Side-chain swaps in a minibinder against a cobalamin-binding protein

The target is a cobalamin-binding protein from Eubacteriaceae.

Target sequence: MKQSIVRSIEGLYEDRTLELVRIAIRKGFKPIEIFKWLQIGMERVGKLYETSDYFIADLIFAGIIFQEVMELDELEAITKVTPKNKIGKLLLFSVFGDCHDIGKNIFGSFARTAGFEIIDLGTNVSLNEVMNALERIKPDIIGLSGMQQETVYEMRAIVCEMISRGIRDDYRIIIGGAVINDKTEQIVGADYATKDVTKGVEKCKTWMQEKTSQKNNSK

Starting binder: NEEEIELEVIIIFLQYRLIILQILLHYLNQELEEDPDDEEAKEIKKEIEEQYDKVDKQVDEAQEKLN

Co-folded model of the target and the binder:
Amino acid sequence: MKQSIVRSIEGLYEDRTLELVRIAIRKGFKPIEIFKWLQIGMERVGKLYETSDYFIADLIFAGIIFQEVMELDELEAITKVTPKNKIGKLLLFSVFGDCHDIGKNIFGSFARTAGFEIIDLGTNVSLNEVMNALERIKPDIIGLSGMQQETVYEMRAIVCEMISRGIRDDYRIIIGGAVINDKTEQIVGADYATKDVTKGVEKCKTWMQEKTSQKNNSK
Amino acid sequence: NEEEIELEVIIIFLQYRLIILQILLHYLNQELEEDPDDEEAKEIKKEIEEQYDKVDKQVDEAQEKLN
């Protein structure tokens, strides 16, 4: 089973990879074993690119295959956190003027695996839509995504409106996207800005741990 | 431009690798909570952490070139 999955990823065999992962799940292999094999396969694709045996199109196709594996209902079923084990509620969207969703979807997928309930508003979400969703959903964390410089201004507008309504301190705000840098966090008024999806999810987990430990105002 | 597009693709691919490595660390930590004496899991965890740090540095380098 291991060699078959690793080789199918390395060779970029889309349908074969999906079927082999389903077979592994039906045979009762644990998520840790399946992800170990995915890691080895993706590492080999990277090495083939480094040696010029693969090209940039091959990296794109590897990414498509990985996304499809992560979207398998069978894999989600064995990695899903039960409702009793939810660690927090995360409202996720791309801001008005932005239709890019790749980074948002990766973040959402990883956060679900970490135990968050994700409420994803999609892309091109307006200020008014955000405010209505906050009132209705009352999430623990707000995740904003943007890929263009103009979206930084829209993110700031959302934070400023929350301040104006006196609700800013009710939420933790994380922002992400390709244009994020050390200054972007301060410009927006977010609690954390990151280009690294995994660091972002770990930060969100830390915030929920802090919230559980601080039932009452300790400062 | 073509160089910026190539860097963006590389960054996305490396981010997929970081996601896989983080999922592995999550499950290894769960195994170690259930059996703290599992020396094989400890060794694998150390290897995955080293791989994560290497790939994370590659992402930082690619992102710096894009900036």
């Amino acid at each position: 089973m291991k060699q078959s999955i690793v080789r199918s990823i390395e060779g970029l065999y889309e349908d074969r990879t999906l079927e082999l992962v389903r077979i592994a799940i039906r045979k009762g292999f644990k998520p840790i074993e399946i992800f170990k094999w995915l890691q080895i396969g993706m590492e080999r694709v990277g090495k083939l690119y480094e040696t010029s045996d693969y090209f940039i199109a091959d990296l794109i196709f590897a990414g498509i295959i990985f996304q499809e594996v992560m979207e398998l209902d069978e894999l989600e079923a064995i990695t899903k956190v039960t409702p009793k084990n939810k660690i927090g509620k995360l409202l996720l969207f791309s801001v008005f003027g932005d239709c890019h969703d790749i980074g948002k979807n990766i973040f959402g997928s990883f956060a679900r695996t970490a135990g968050f309930e994700i409420i994803d508003l999609g892309t091109n979400v307006s200020l008014n839509e955000v405010m209505n969703a906050l009132e209705r959903i009352k999430p623990d964390i707000i995740g904003l995504s943007g890929m263009q410089q103009e979206t930084v201004y829209e993110m700031r507008a959302i934070v400023c409106e929350m301040i104006s309504r006196g609700i800013r301190d009710d939420y933790r705000i994380i922002i992400g996207g390709a244009v994020i840098n050390d200054k972007t966090e301060q410009i927006v008024g977010a609690d954390y800005a990151t280009k690294d999806v995994t660091k972002g999810v770990e930060k969100c987990k830390t915030w929920m741990q802090e919230k559980t430990s601080q039932k009452n105002n300790s400062k | 431009n073509e160089e910026e597009i190539e860097l963006e693709v590389i960054i996305i691919f490396l981010q997929y690798r970081l996601i896989i490595l983080q999922i592995l660390l999550h499950y290894l930590n769960q195994e170690l909570e259930e059996d703290p004496d599992d020396e094989e899991a400890k060794e694998i965890k150390k290897e995955i952490e080293e791989q994560y740090d290497k790939v994370d540095k590659q992402v930082d380098e690619a992102q710096e070139k894009l900036n």

All structures and outcomes here are computed predictions, untested by experiment.

Problem: Do the binder swaps Gln15 to Met and Gln51 to Lys bring about stronger binding than the starting design has?

Solution: Yes, stronger binding is predicted. Gln15 has no steady partner, whereas Met15 rests against target Met147 and Ala178. Position 51 trades a hydrogen bond to target Gln39 for a salt bridge with Glu43, and binder Arg17 now bonds to both. Nonpolar contact, charge pairing or both may contribute. This variant becomes the parent, the best design so far and the base for further swaps.

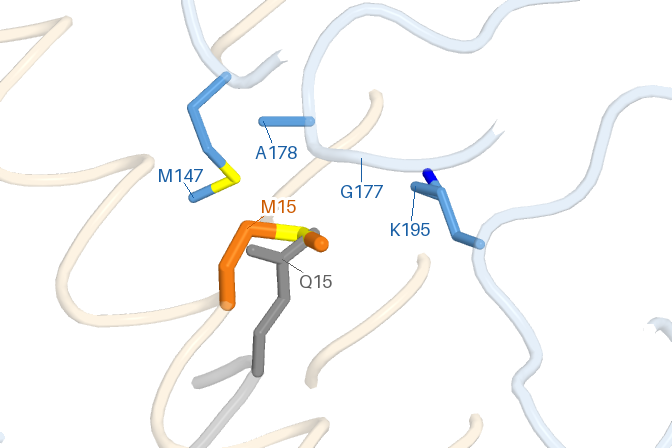
Gln15 to Met, with the old side chain gray, the new one orange, and target Met147, Gly177, Ala178 and Lys195 blue. Each close-up shows one of several predicted models, with close polar atoms joined by dashes; only those that persist from model to model count as bonds in the text.

Problem: Would Val9 to Tyr, Met15 to Tyr, Tyr16 to Leu and Asp60 to Pro help or hurt the interaction?

Solution: Hurt, and badly, in the prediction. Both new tyrosines make hydrogen bonds, but Leu16 loses target Phe66 and Ile102, and Pro60 gives up a salt bridge with target Lys195. Proline may also disturb the binder's second helix.

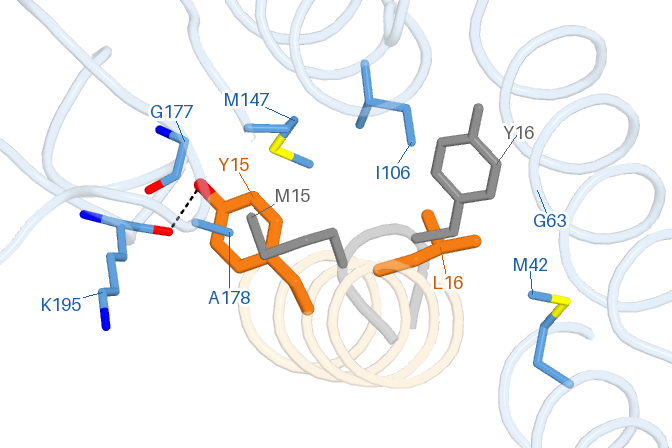
Tyr16 to Leu and Met15 to Tyr, with target Met42, Gly63, Met147 and Gly177.

Problem: With Tyr16 to Asp, Arg17 to Trp, Leu24 to Ile and Lys42 to Gln, does the binder hold on any differently?

Solution: Not really; predicted binding is much as before, and the parent stays. Trp17 loses the salt bridge with target Glu43 but still hydrogen-bonds to Gln39. Asp16 exchanges contact with target Gly63 and Ile102 for a hydrogen bond to His100, and Ile24 lets go of target Ile32. Gains may offset losses.

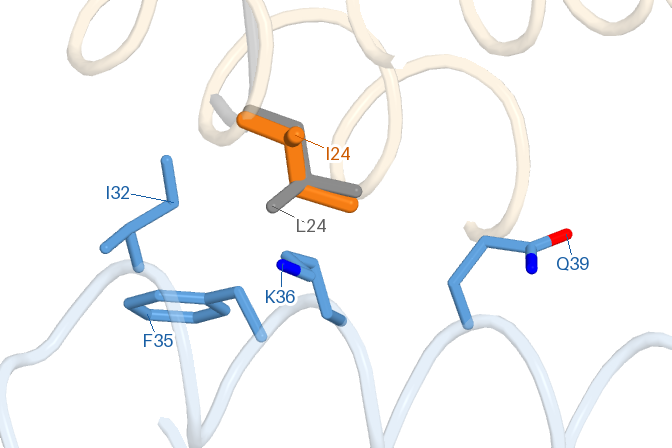
Leu24 to Ile, with target Ile32, Phe35, Lys36 and Gln39.

Problem: Is the variant with Tyr16 to Asn and Tyr52 to Phe a weaker or stronger partner?

Solution: Apparently neither, as modelled. Asn16 keeps target Phe66 while losing Gly63 and Ile102, suggesting that the ring at 16 is dispensable. Tyr52 only grazes target Lys195 and Asp196, so it has little to lose.

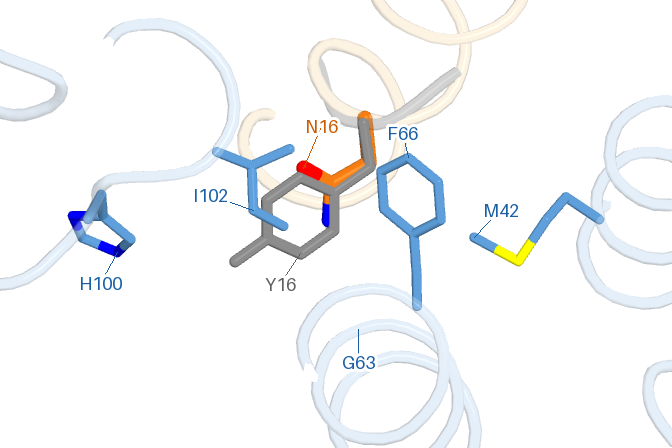
Tyr16 to Asn, with target Gly63, Phe66 and Ile102.

Problem: Would a variant with Ile10 to Met, Ile19 to Val, Ile20 to Trp and Gln58 to Asn be preferred over the parent?

Solution: No, the parent is predicted to bind far better. Ile20 nestles among target Leu38, Gln39, Met42 and Phe66. Trp20 keeps only Phe66 of these and meets Phe35 and Met70 instead, perhaps because it is too bulky for the original spot. The shorter Val19 also loses target Ile102 and Gly103, so the blame may be shared.

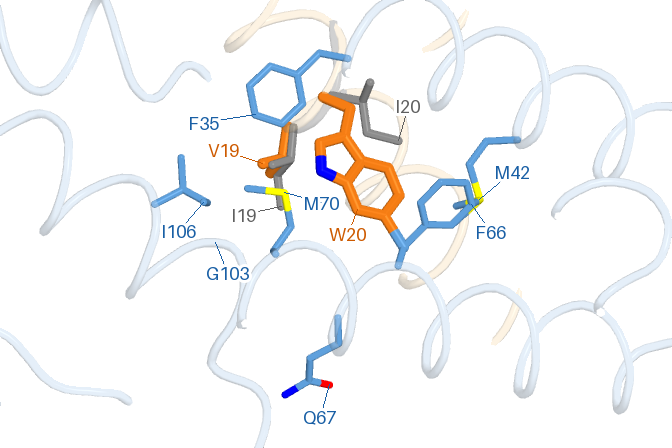
Ile20 to Trp and Ile19 to Val, with target Phe35, Phe66, Met70 and Ile106.

Problem: Do Glu6 to Trp, Ile10 to Leu, Tyr16 to Leu and Ile20 to Leu bring about stronger binding?

Solution: No; computed binding roughly matches the parent's. Leu16 and Leu20 preserve their predecessors' contacts, as suits nonpolar side chains on a largely nonpolar surface. Trp6 loses a hydrogen bond to target Tyr49. Since Leu16 is tolerated here, it probably does not explain the earlier large drop by itself.

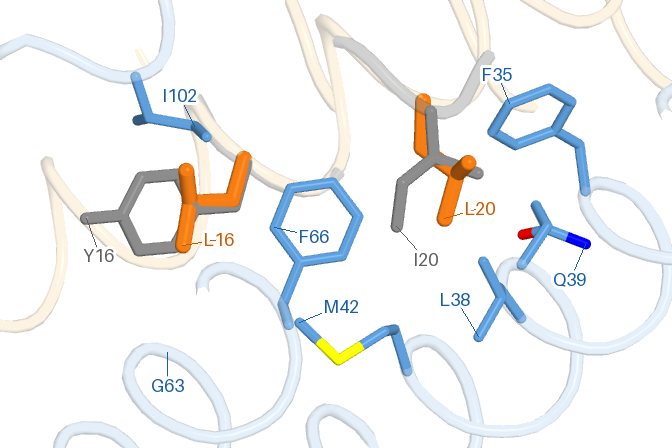
Ile20 to Leu and Tyr16 to Leu, with target Leu38, Met42, Phe66 and Ile102.

Problem: Would Phe13 to Val and His26 to Asp help or hurt the interaction?

Solution: Hurt severely, by prediction. The variant cannot be placed reliably on the target, so its contacts are unknown. In the parent, Phe13 lies among target Met42, Val45, Gly46, Leu59 and Ala62, and His26 meets target Phe110. Valine probably underfills that hydrophobic pocket, though a charged Asp26 beside an aromatic ring could also be costly.

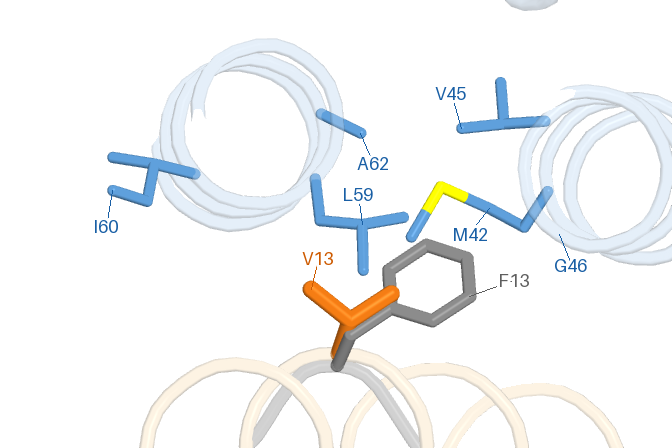
Phe13 to Val, laid onto the parent's pose, with target Met42, Val45, Leu59 and Ala62.

Problem: With Val9 to Ile, Ile12 to Glu, Gln22 to Ser and Leu24 to Ile, does the binder hold on any differently?

Solution: Yes, it is predicted to hold on better. Ile12 hardly reaches target His100, whereas Glu12 lies against it and forms a hydrogen bond, a plausible source of the gain that no variant isolates. Ile9 keeps target Ile56 and Ile60. Ser22 gives up hydrogen bonds to the target backbone at Lys195 and Val197, and Ile24 again loses target Ile32. All four swaps pass into the new parent.

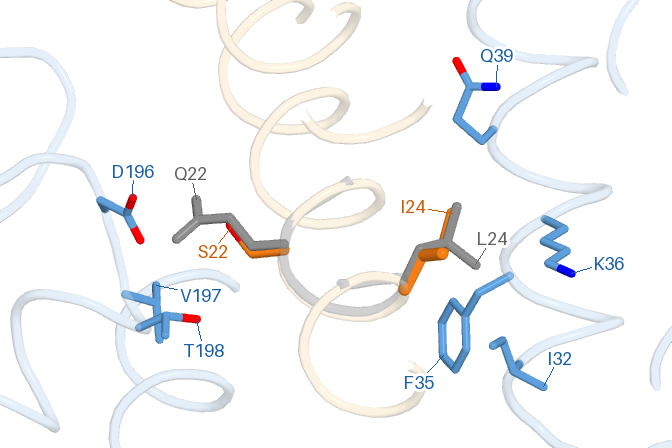
Leu24 to Ile and Gln22 to Ser, with target Phe35, Lys36, Gln39, Val197 and Thr198.

Problem: Is the variant with Glu6 to Val, Ile9 to Leu, Ser22 to Ala and Asp60 to Asn a weaker or stronger partner?

Solution: Much weaker, it appears from the prediction. Contacts at 6, 9 and 22 change little. Neutral Asn60, however, reduces the salt bridge with target Lys195 to a hydrogen bond, and binder Glu12 loses its bond to target His100. Together with the Pro60 result, this suggests that the negative charge at 60 matters.

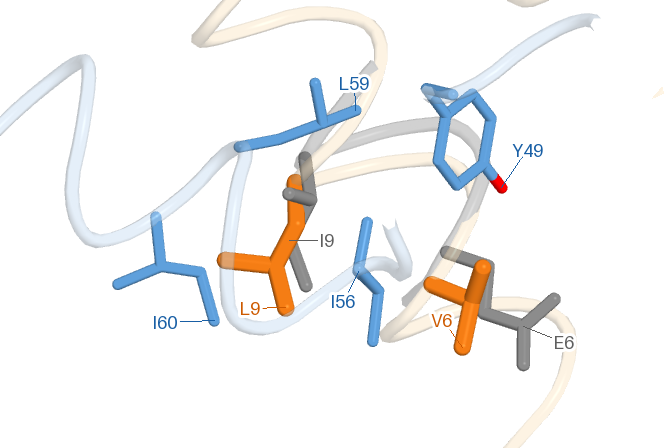
Ile9 to Leu and Glu6 to Val, with target Tyr49, Ile56 and Ile60.

Problem: Would a variant with Glu8 to Ile and Arg17 to Tyr be preferred over the parent?

Solution: No, the parent is expected to bind better. Tyr17 keeps the hydrogen bond to target Gln39 but has no positive charge to pair with Glu43. Position 8 loses only a glancing contact with target Gln148. The missing salt bridge may contribute, although the earlier Trp17 variant lost it at no net cost.

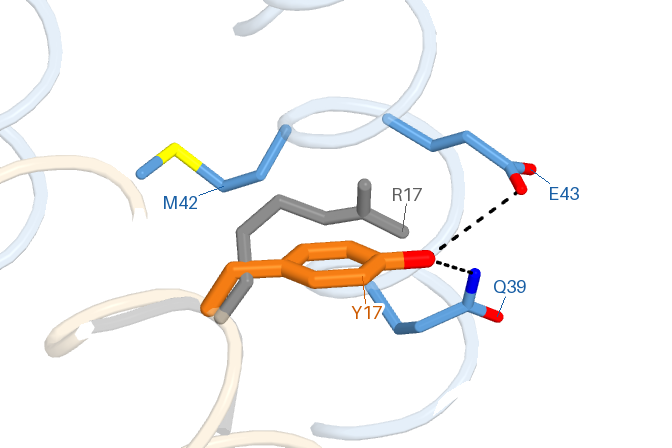
Arg17 to Tyr, with target Gln39, Met42 and Glu43.

Problem: Do Arg17 to Trp, Glu31 to Met, Lys51 to Met and Asn67 to Gln bring about stronger binding?

Solution: No, predicted binding weakens sharply. Target Glu43 loses both its salt bridges, and the hydrogen bonds from binder positions 17 and 12 disappear. Positions 31 and 67 stay peripheral. The tolerated Trp17 variant retains Lys51, so leaving Glu43 without either positive partner may be the difference.

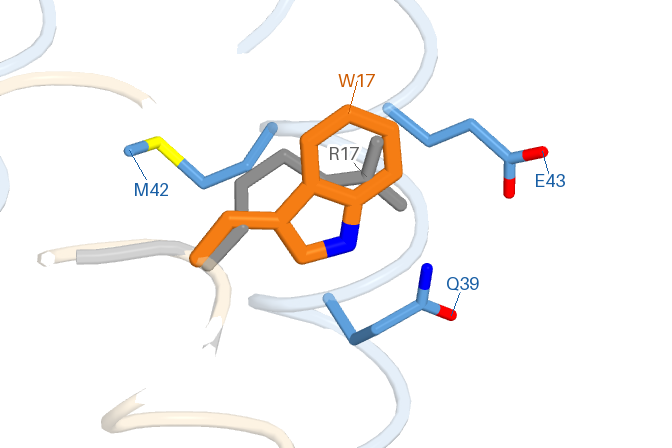
Arg17 to Trp, with target Gln39, Met42 and Glu43.

Problem: Would Glu6 to Asp, Tyr16 to Asp, His26 to Phe and Tyr27 to Leu help or hurt the interaction?

Solution: Neither, really, as computed. Asp6 still meets target Ile56, Phe26 keeps target Phe110 and Thr113, and Leu27 holds target Pro31 and Ile32 while losing Phe35. Asp16 again keeps target Phe66. Enough nonpolar contact seems to survive.

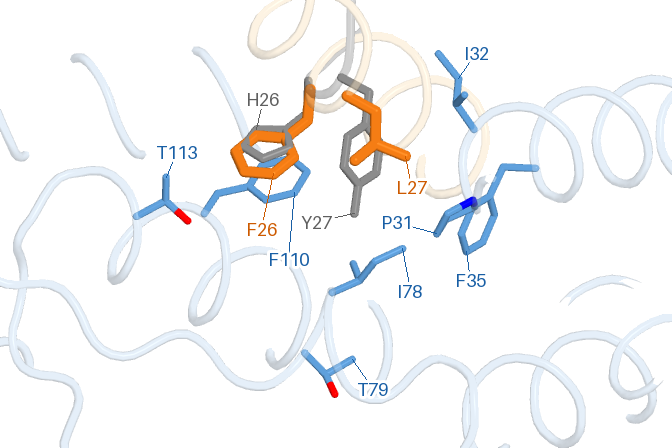
Tyr27 to Leu and His26 to Phe, with target Pro31, Ile32, Phe35, Phe110 and Thr113.

Problem: With Glu8 to Ile and Gln63 to Arg, does the binder hold on any differently?

Solution: Yes, its predicted hold weakens. Arg63 keeps the hydrogen bond to the backbone of target Ala178 and adds contact with Ala178 and Val179, so the contacts do not explain the loss. Both variants containing Ile8 fare worse, which casts suspicion on that swap.

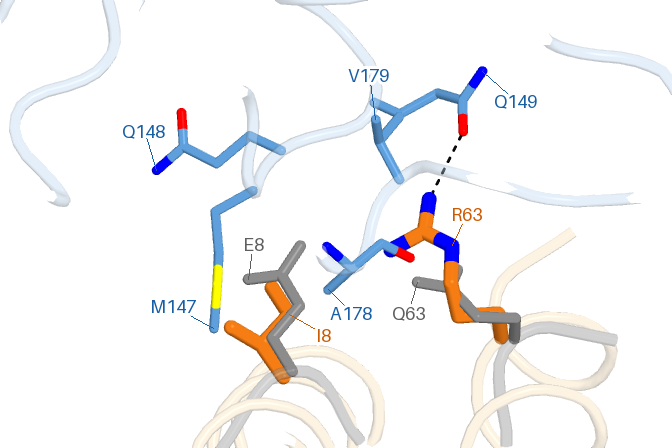
Gln63 to Arg and Glu8 to Ile, with target Gln148, Ala178 and Val179.

Problem: Is the variant with Arg17 to Asn and Tyr27 to Gln a weaker or stronger partner?

Solution: Weaker, according to the prediction. Short, neutral Asn17 loses the bonds to target Gln39 and Glu43. Gln27 gains a hydrogen bond to the backbone of target Ile32 but leaves Pro31 and Phe35. Either swap could be responsible.

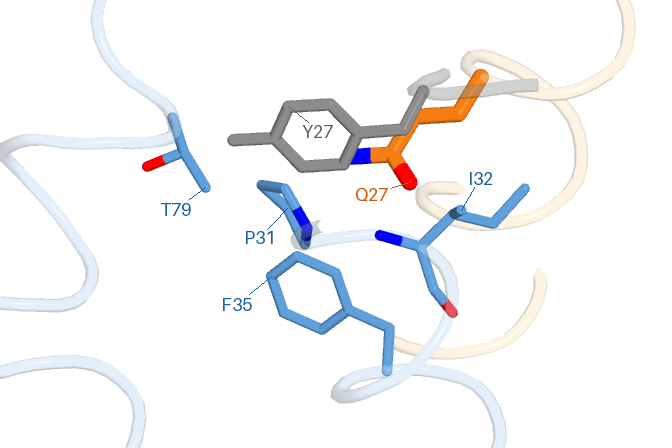
Tyr27 to Gln, with target Pro31, Ile32 and Phe35.

Problem: Would a variant with Arg17 to Tyr and His26 to Ile be preferred over the parent?

Solution: No, the parent binds better in the model. Tyr17 hydrogen-bonds to target Gln39 and Glu43, which may not make up for the salt bridge. Ile26 keeps target Phe110 but trades Thr113 for Thr198, and binder Glu12 loses its bond to target His100.

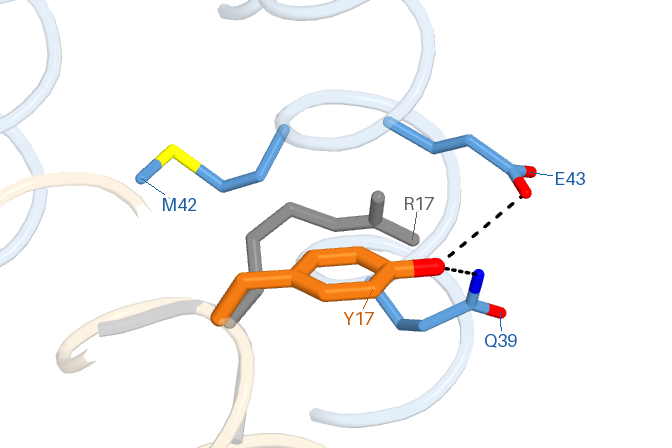
Arg17 to Tyr, with target Gln39, Met42 and Glu43.

The best design overall carries Val9 to Ile, Ile12 to Glu, Gln15 to Met, Gln22 to Ser, Leu24 to Ile and Gln51 to Lys. It is predicted to bind far better than the start, with a confidently modelled interface.

Final binder: NEEEIELEIIIEFLMYRLIILSIILHYLNQELEEDPDDEEAKEIKKEIEEKYDKVDKQVDEAQEKLN

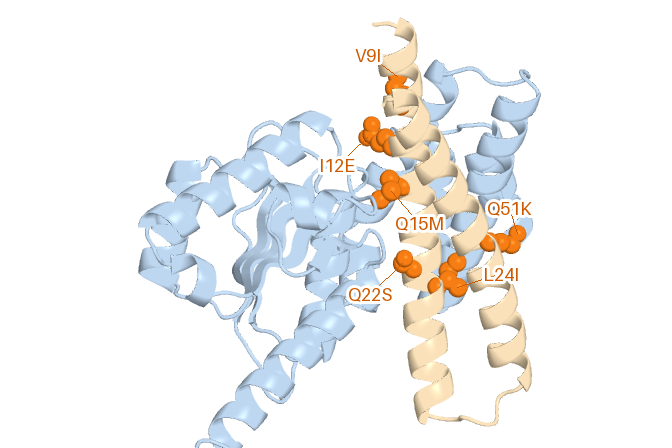
The final complex, with the target pale blue, the binder pale orange and the side chains that differ from the start as orange spheres.

The predictions favor a nonpolar face on the binder's first helix: Phe13 in the pocket around target Met42 and Leu59, Ile or Leu at 20 near target Phe66, Ile9 against target Ile56 and Ile60, and Met15 against target Met147. Around this face they favor complementary polar groups: Arg17 and Lys51 for target Glu43, Asp60 for target Lys195, and Glu12 for target His100. Binder position 16 accepts varied side chains, and Phe26 and Leu27 are tolerated.

The predictions disfavor variants that shrink Phe13, put Trp at 20 or Ile at 8, remove the charge at 60, or strip the positive charges from both 17 and 51. Because every variant combines swaps, each of these preferences remains an inference.